The starting design is a 93-residue helical minibinder that rests its first and third helices against a YcfA family protein from Planktothrix.

Target sequence: MPKKVGELKQMLMLQKAGFILLPKRGKGSHSYWIHPLLPKPVVLSGKDSKDAKNYQEKDIMASIKEPEQLEQGDEQ

Starting binder sequence: SEEEKKRRVIEKMVEVVHGDARLLLELRRLILSGAPKEEIGRLIRFIERQIRENDRWYREEGEPYLTEKIKDLLERAKQAPLKLIEEWRRRNA

Predicted structure:
Amino acid sequence: MPKKVGELKQMLMLQKAGFILLPKRGKGSHSYWIHPLLPKPVVLSGKDSKDAKNYQEKDIMASIKEPEQLEQGDEQ
Amino acid sequence: SEEEKKRRVIEKMVEVVHGDARLLLELRRLILSGAPKEEIGRLIRFIERQIRENDRWYREEGEPYLTEKIKDLLERAKQAPLKLIEEWRRRNA
């Protein structure tokens, strides 16, 4: 069952995920999320109630996972 | 206007964060691939110059327009490549 766009936003909002939502600049439904270990923003569009497209879900899941993998190398 | 200045500062902040993250990943790639020490050293010096330039921008222009969350984000983005540099230097001293 596909996730809703709003569910993906909630995953990014979790404090441990480390994303910060950029201040709105008047753009419609787009939200921009930045993470200190990712070289480009994560962009999520669409109404919260809509099913996320496959590429959106894949992008968000990868964006959450990659920083976790990098941080595992910092365990000293 | 102050709103325009703040918007430009936020845009520059994003560029700094993504630039630091990109340099971290490039340095990591060179190290893991076994690149020559001289090549890694050149990238490290480039990264350190970029960090000094970004610190100057932060002090001179950025800080008054940034929230504490964003300041923390910038610090984390800066510290990641610096930590990798420190680790590499320790192993190769």
């Amino acid at each position: 069952m596909p996730k809703k766009v709003g569910e993906l936003k909630q995953m990014l909002m979790l404090q441990k995920a480390g994303f910060i939502l950029l201040p709105k600049r008047g753009k419609g439904s787009h939200s921009y999320w930045i993470h200190p270990l990712l070289p480009k923003p994560v962009v999520l569009s669409g109404k919260d109630s809509k099913d996320a497209k496959n590429y959106q879900e894949k992008d968000i899941m990868a964006s959450i996972k990659e920083p976790e993998q990098l941080e595992q190398g910092d365990e000293q | 206007s102050e709103e325009e200045k703040k918007r430009r500062v936020i845009e520059k902040m994003v560029e700094v964060v993504h630039g630091d993250a990109r340099l971290l990943l490039e340095l990591r790639r060179l190290i893991l691939s076994g690149a020559p020490k001289e090549e890694i050293g050149r990238l490290i010096r480039f990264i350190e110059r970029q960090i000094r330039e970004n610190d100057r921008w932060y002090r001179e222009e950025g800080e008054p327009y940034l929230t504490e969350k964003i300041k923390d984000l910038l610090e984390r983005a800066k510290q990641a490549p610096l930590k990798l540099i420190e680790e590499w230097r320790r192993r190769n001293a």

All structures and binding outcomes described here come from computational prediction, not from measurement.

Binder helix 1 runs across the target's loops: Val14 meets target Leu22, Met13 meets target Ile34, and His18 and Ala21 cover the target stretch from Leu37 to Pro41. Further along, Leu25 and Arg28 reach Leu70 in a target helix. From binder helix 3, Leu73, Arg76 and Ala77 gather around target Pro36, while Glu87 lies near target Asp74.

What happens with Met13Ile in helix 1 and Arg76Ile in helix 3?

Prediction: A large loss against the starting design, with no reliable binding pose. The replacements remove a methionine touching target Ile34 and an arginine that lies against target Pro36 and forms a salt bridge with Glu71. Isoleucine cannot supply that charge, though either change could be responsible.

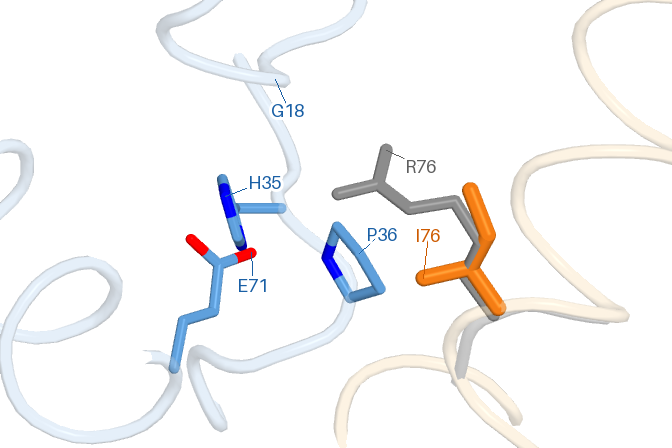
Arg76Ile overlaid on the starting pose near target Pro36 and Glu71, with the old side chain gray, the new one orange and target residues blue. Only one of the repeated predictions is pictured each time, with dashes for its possible hydrogen bonds; the description keeps to bonds found in a majority of the models.

How does His18Phe in helix 1 fare?

Prediction: The replacement is predicted to be very damaging. Histidine sits against target Pro39, Lys40 and Pro41, whereas the phenylalanine variant has no dependable placement. The site may need a smaller or more polar ring.

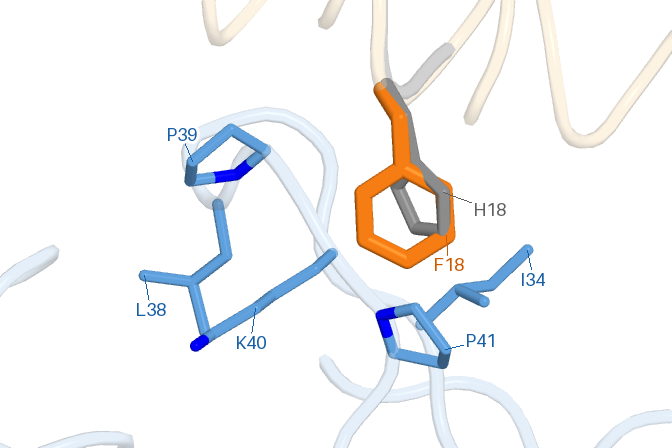
His18Phe overlaid on the starting pose beside target Pro39, Lys40 and Pro41.

What about Arg76Gln with Glu87Val, both in helix 3?

Prediction: A large loss, leaving the complex poorly defined. Valine removes a negative charge near target Asp74, but glutamine gives up the salt bridge to target Glu71. Their separate effects cannot be read from this pair.

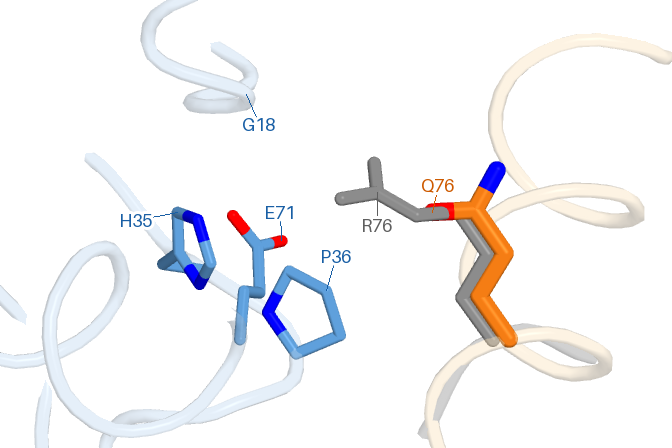
Arg76Gln overlaid on the starting pose near target Pro36 and Glu71.

What does Ala21Trp do in helix 1?

Prediction: It brings a large predicted loss. Alanine's methyl group fits against target Leu37, Leu38 and Pro39. With tryptophan no convincing pose emerges, probably because the helix lies too close to this loop to admit a double ring.

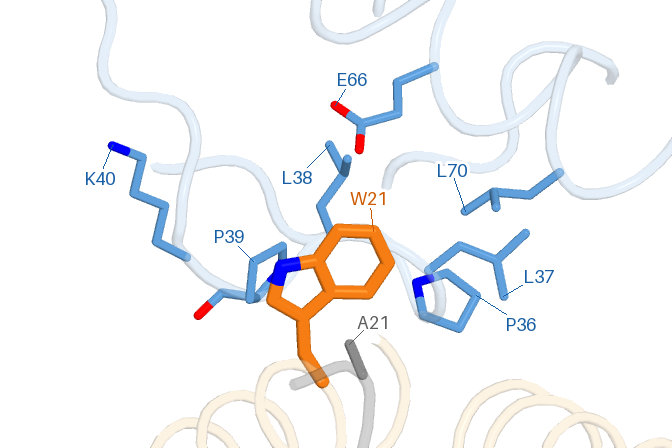
Ala21Trp overlaid on the starting pose beside target Leu37, Leu38 and Pro39.

How does helix 3 respond to Leu73Met with Glu87Arg?

Prediction: A gain, making this variant the current lead. Methionine keeps leucine's contacts with target Ile20, Ile34 and Pro36, though not His35. Arg87 replaces a like-charge encounter with target Asp74 by lying against that residue and hydrogen bonding to its backbone. Binder Lys69 also gains contact with target Ile20. The charge reversal is a plausible explanation, but neither replacement is tested alone, and both carry forward.

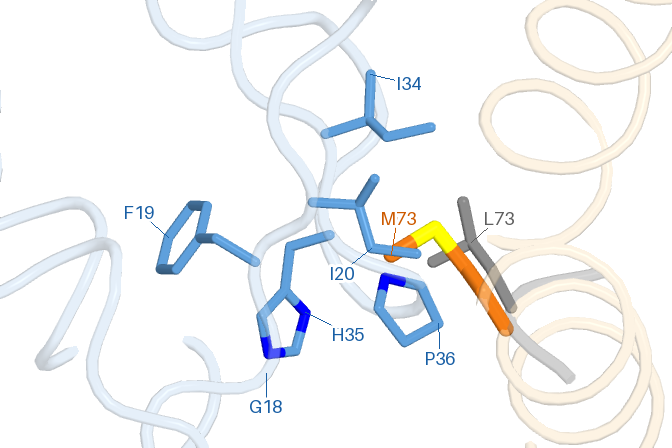
Leu73Met among target Ile20, Ile34, His35 and Pro36.

What follows from Val14Leu and Val17Tyr in helix 1?

Prediction: The pair is predicted to be strongly damaging relative to the current lead. Val14 rests on target Leu22, and Val17 only grazes target His35 and Pro36. Both replacements add bulk, so crowding may explain why the variant finds no settled position.

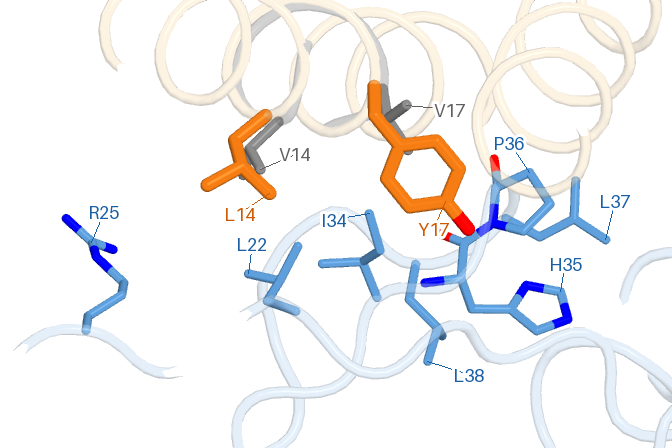
Val14Leu and Val17Tyr overlaid on the lead's pose near target Leu22, His35 and Pro36.

What is the effect of Arg87Pro in helix 3?

Prediction: A large loss, with no trustworthy pose. Proline cannot reproduce arginine's hydrogen bond to the backbone of target Asp74. It also lacks the amide hydrogen that a helix relies on, so it may distort the binder.

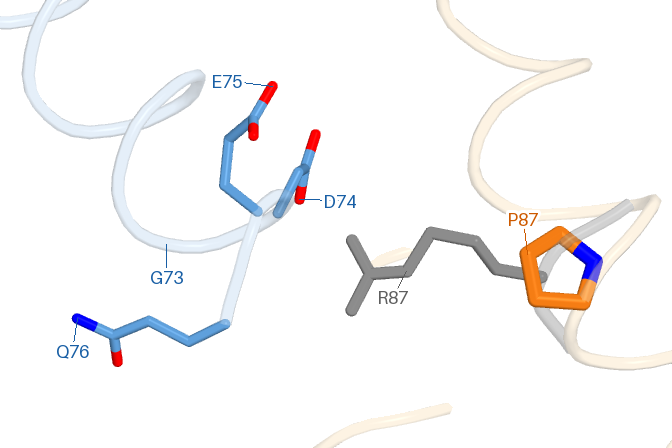
Arg87Pro overlaid on the lead's pose near target Asp74 and Gln76.

How do Arg22Ala in helix 1 and Ile70Val in helix 3 fare together?

Prediction: They produce a large predicted loss, and the binder's placement becomes uncertain. Arg22 donates a hydrogen bond to the backbone of target Pro39, while Ile70 just brushes target Ile20. Both side chains are shortened, and the cost cannot be assigned to one.

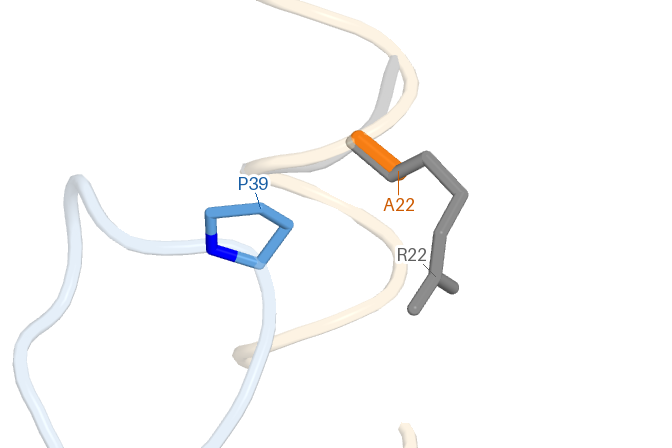
Arg22Ala overlaid on the lead's pose beside target Pro39.

What about Met13Ser in helix 1 with Arg87Tyr in helix 3?

Prediction: A large loss, without a well-defined complex. Serine offers little to replace methionine's nonpolar contact with target Ile34, and tyrosine lacks arginine's positive charge beside target Asp74. Either could matter.

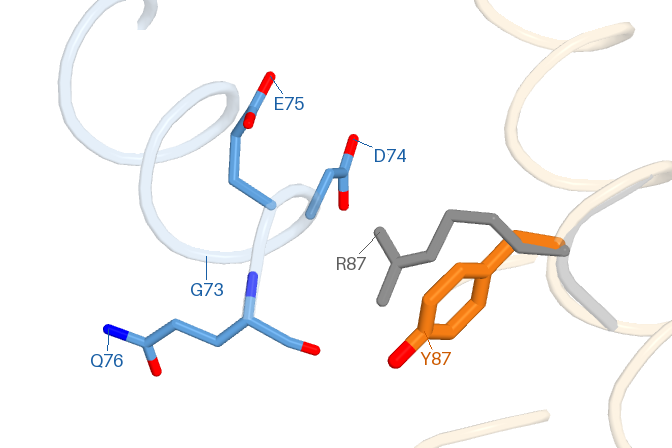
Arg87Tyr overlaid on the lead's pose near target Asp74 and Gln76.

What does Met73Asn do in helix 3?

Prediction: It is predicted to be damaging. Methionine covers target Ile20, Ile34 and Pro36. With asparagine the binder sits differently, and the new side chain touches target Leu21 and hydrogen bonds to its backbone. A short polar amide seems a poor match for the nonpolar patch that leucine and methionine both occupy.

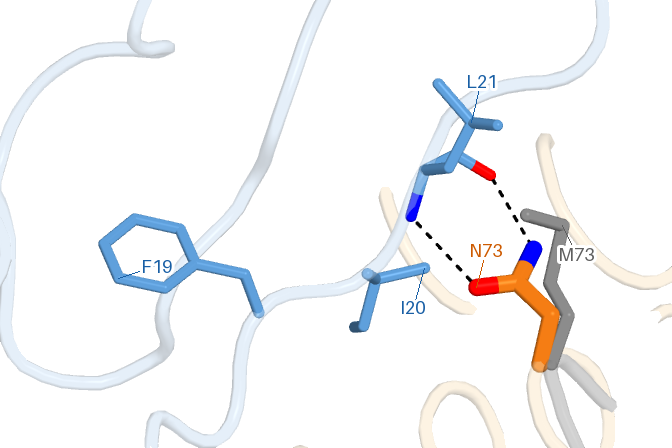
Met73Asn near target Phe19, Ile20 and Leu21, with the earlier binder overlaid on the new pose.

What happens with Leu24Tyr in helix 1?

Prediction: A large gain, and the replacement joins the current lead. Leucine scarcely reaches target Leu37 and Asp74, whereas tyrosine lies against both and hydrogen bonds to Asp74. Its ring and hydroxyl appear well suited to a nonpolar residue next to an acidic one. Elsewhere, binder Val17 gains contact with target Ile34, and Met73 with target His35.

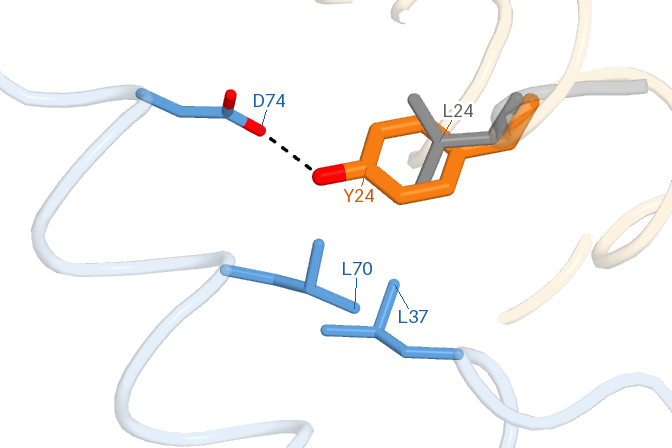
Leu24Tyr beside target Leu37, Leu70 and Asp74.

How does helix 1 respond to Val17Ala?

Prediction: A large loss follows. Valine touches target Ile34, but alanine makes no lasting contact, and binder Met73 loses target His35 and Pro36. A new salt bridge from binder Glu11 to target Arg25 does not compensate. Valine may therefore support the packing around it as well as its own.

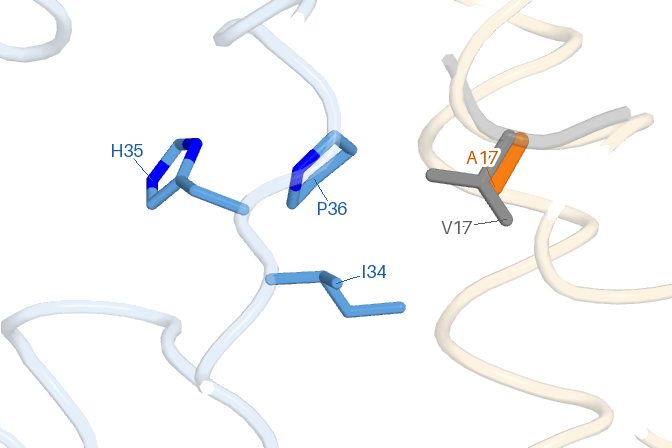
Val17Ala near target Ile34, His35 and Pro36.

What is the effect of Ile70Gln in helix 3?

Prediction: It is predicted to be advantageous and is kept in the current lead. Both side chains only skim target Ile20 and Pro23, so local contacts do not explain the gain. Elsewhere, binder Glu11 pairs with target Arg25 and Ala21 gains contact with target Pro39, while Met13 loses target Ile34, suggesting a small adjustment in fit.

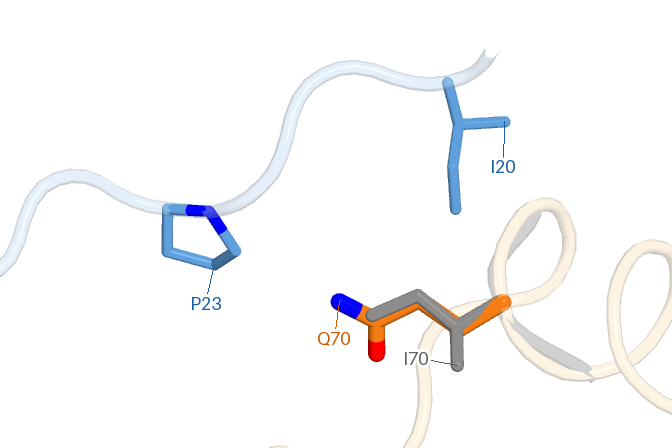
Ile70Gln near target Ile20 and Pro23.

How does Tyr24Asp in helix 1 fare?

Prediction: A large loss, with no reliable placement. The ring against target Leu37 and the hydroxyl bonded to target Asp74 both disappear. In their place is a short, negative side chain that Asp74 probably repels.

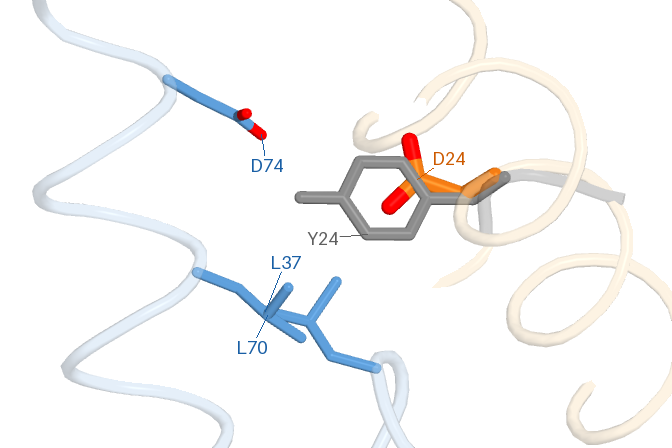
Tyr24Asp overlaid on the lead's pose beside target Leu37 and Asp74.

What does Glu75Arg do in helix 3?

Prediction: It is predicted to be tolerated, with essentially no change, and is not carried forward. Neither side chain makes sustained contact with the target, which likely explains why even reversing the charge matters so little.

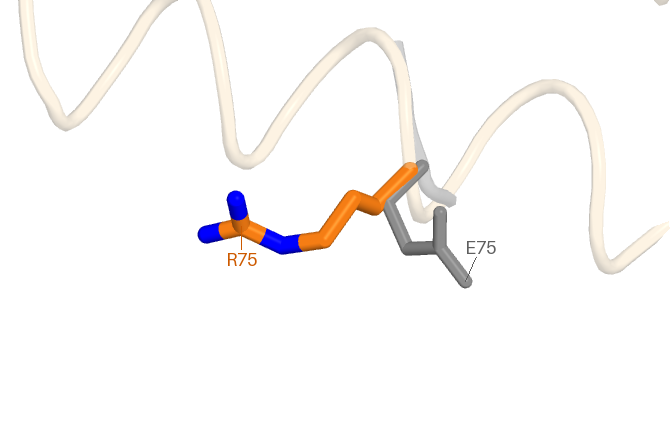
Glu75Arg, with no target residue close enough to be drawn.

What follows from Ile10Val in helix 1 and Lys69Ala in helix 3?

Prediction: No appreciable change, so the current lead stands. Valine preserves isoleucine's nonpolar contact with target Pro23, and binder position 69 remains at the fringe of target Ile20. Binder Met13 regains target Ile34 without a net benefit.

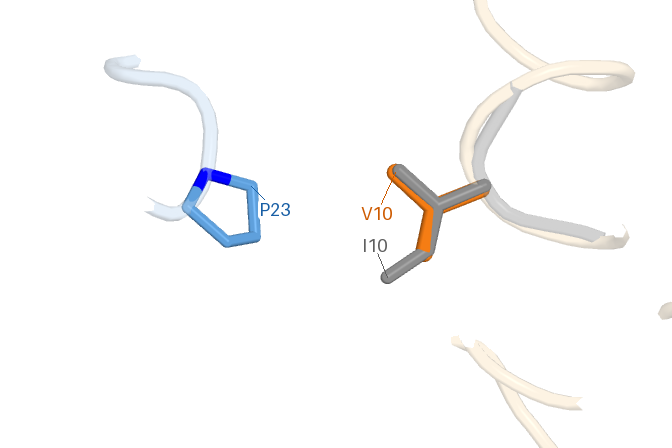
Ile10Val beside target Pro23.

What about Arg76Ala with Arg91Phe, both in helix 3?

Prediction: Together they are predicted to be severely damaging, leaving no convincing pose. In the current lead, Arg76 lies against target Gly18 and Pro36 and hydrogen bonds to the Gly18 backbone, while Arg91 bonds to the backbone of target Gln76. Neither new side chain can donate such a bond, although their individual costs are unknown.

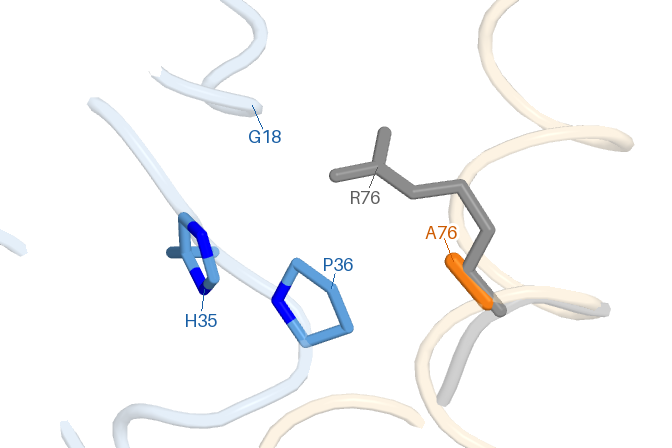
Arg76Ala overlaid on the lead's pose near target Gly18, His35 and Pro36.

What happens with Arg22Tyr in helix 1?

Prediction: The replacement is predicted to be tolerated, and the current lead is unchanged. Tyrosine gives up the hydrogen bond to the backbone of target Pro39 and only brushes that residue. A like-charge approach between binder Arg7 and target Arg25 also disappears. The bond thus seems dispensable here, a reason for caution in blaming it for the loss with Arg22Ala and Ile70Val.

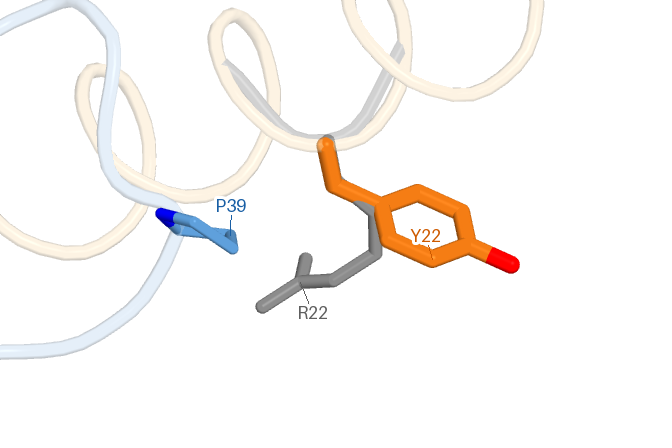
Arg22Tyr beside target Pro39.

How do Tyr24Phe in helix 1 and Arg87Leu in helix 3 fare together?

Prediction: A large loss, with no dependable pose. Phenylalanine retains a ring for target Leu37 but lacks the hydroxyl that bonds to target Asp74. Leucine removes the arginine that touches target Asp74 and Gln76 and bonds to the Asp74 backbone. Polar partners for this acidic site appear important, though the pair does not show which matters more.

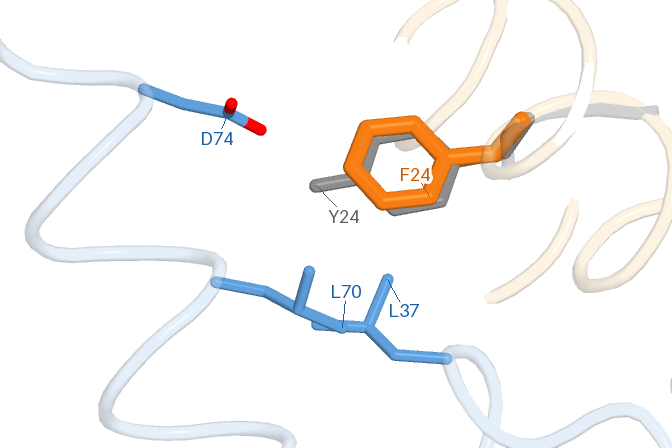
Tyr24Phe overlaid on the lead's pose beside target Leu37 and Asp74.

The best design overall carries Leu24Tyr, Ile70Gln, Leu73Met and Glu87Arg. It shows a large predicted gain over the start and a confidently modelled interface.

Final binder sequence: SEEEKKRRVIEKMVEVVHGDARLYLELRRLILSGAPKEEIGRLIRFIERQIRENDRWYREEGEPYLTEKQKDMLERAKQAPLKLIERWRRRNA

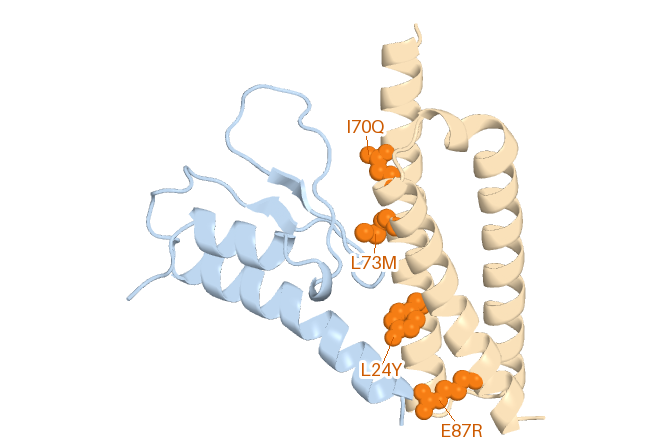
The final complex, with the target pale blue, the binder pale orange and side chains that differ from the start as orange spheres.

The predictions favor a binder that fits closely over the target's nonpolar loop residues. On the binder, that means a hydrophobic side chain such as Met73 for target Ile20, Ile34 and Pro36, valine at 17, a small alanine at 21 against target Leu37 to Pro39, and histidine at 18 beside target Pro39 to Pro41. Around this center they favor long hydrogen bond donors, most clearly Tyr24 for target Asp74. Binder Arg87 near that same acid, Arg76 near target Gly18 and Arg91 near target Gln76 also look worth keeping, though the evidence comes mostly from paired replacements. Glutamine is preferred to isoleucine at binder position 70, for reasons that remain unclear.

Binder positions 10, 22, 69 and 75 allow some variation. What the predictions disfavor is great bulk at 21, phenylalanine at 18, trimming Val17, a short polar residue at 73, proline at 87, and either negative charge or the removal of both hydrogen bond donors at 24 and 87, opposite target Asp74.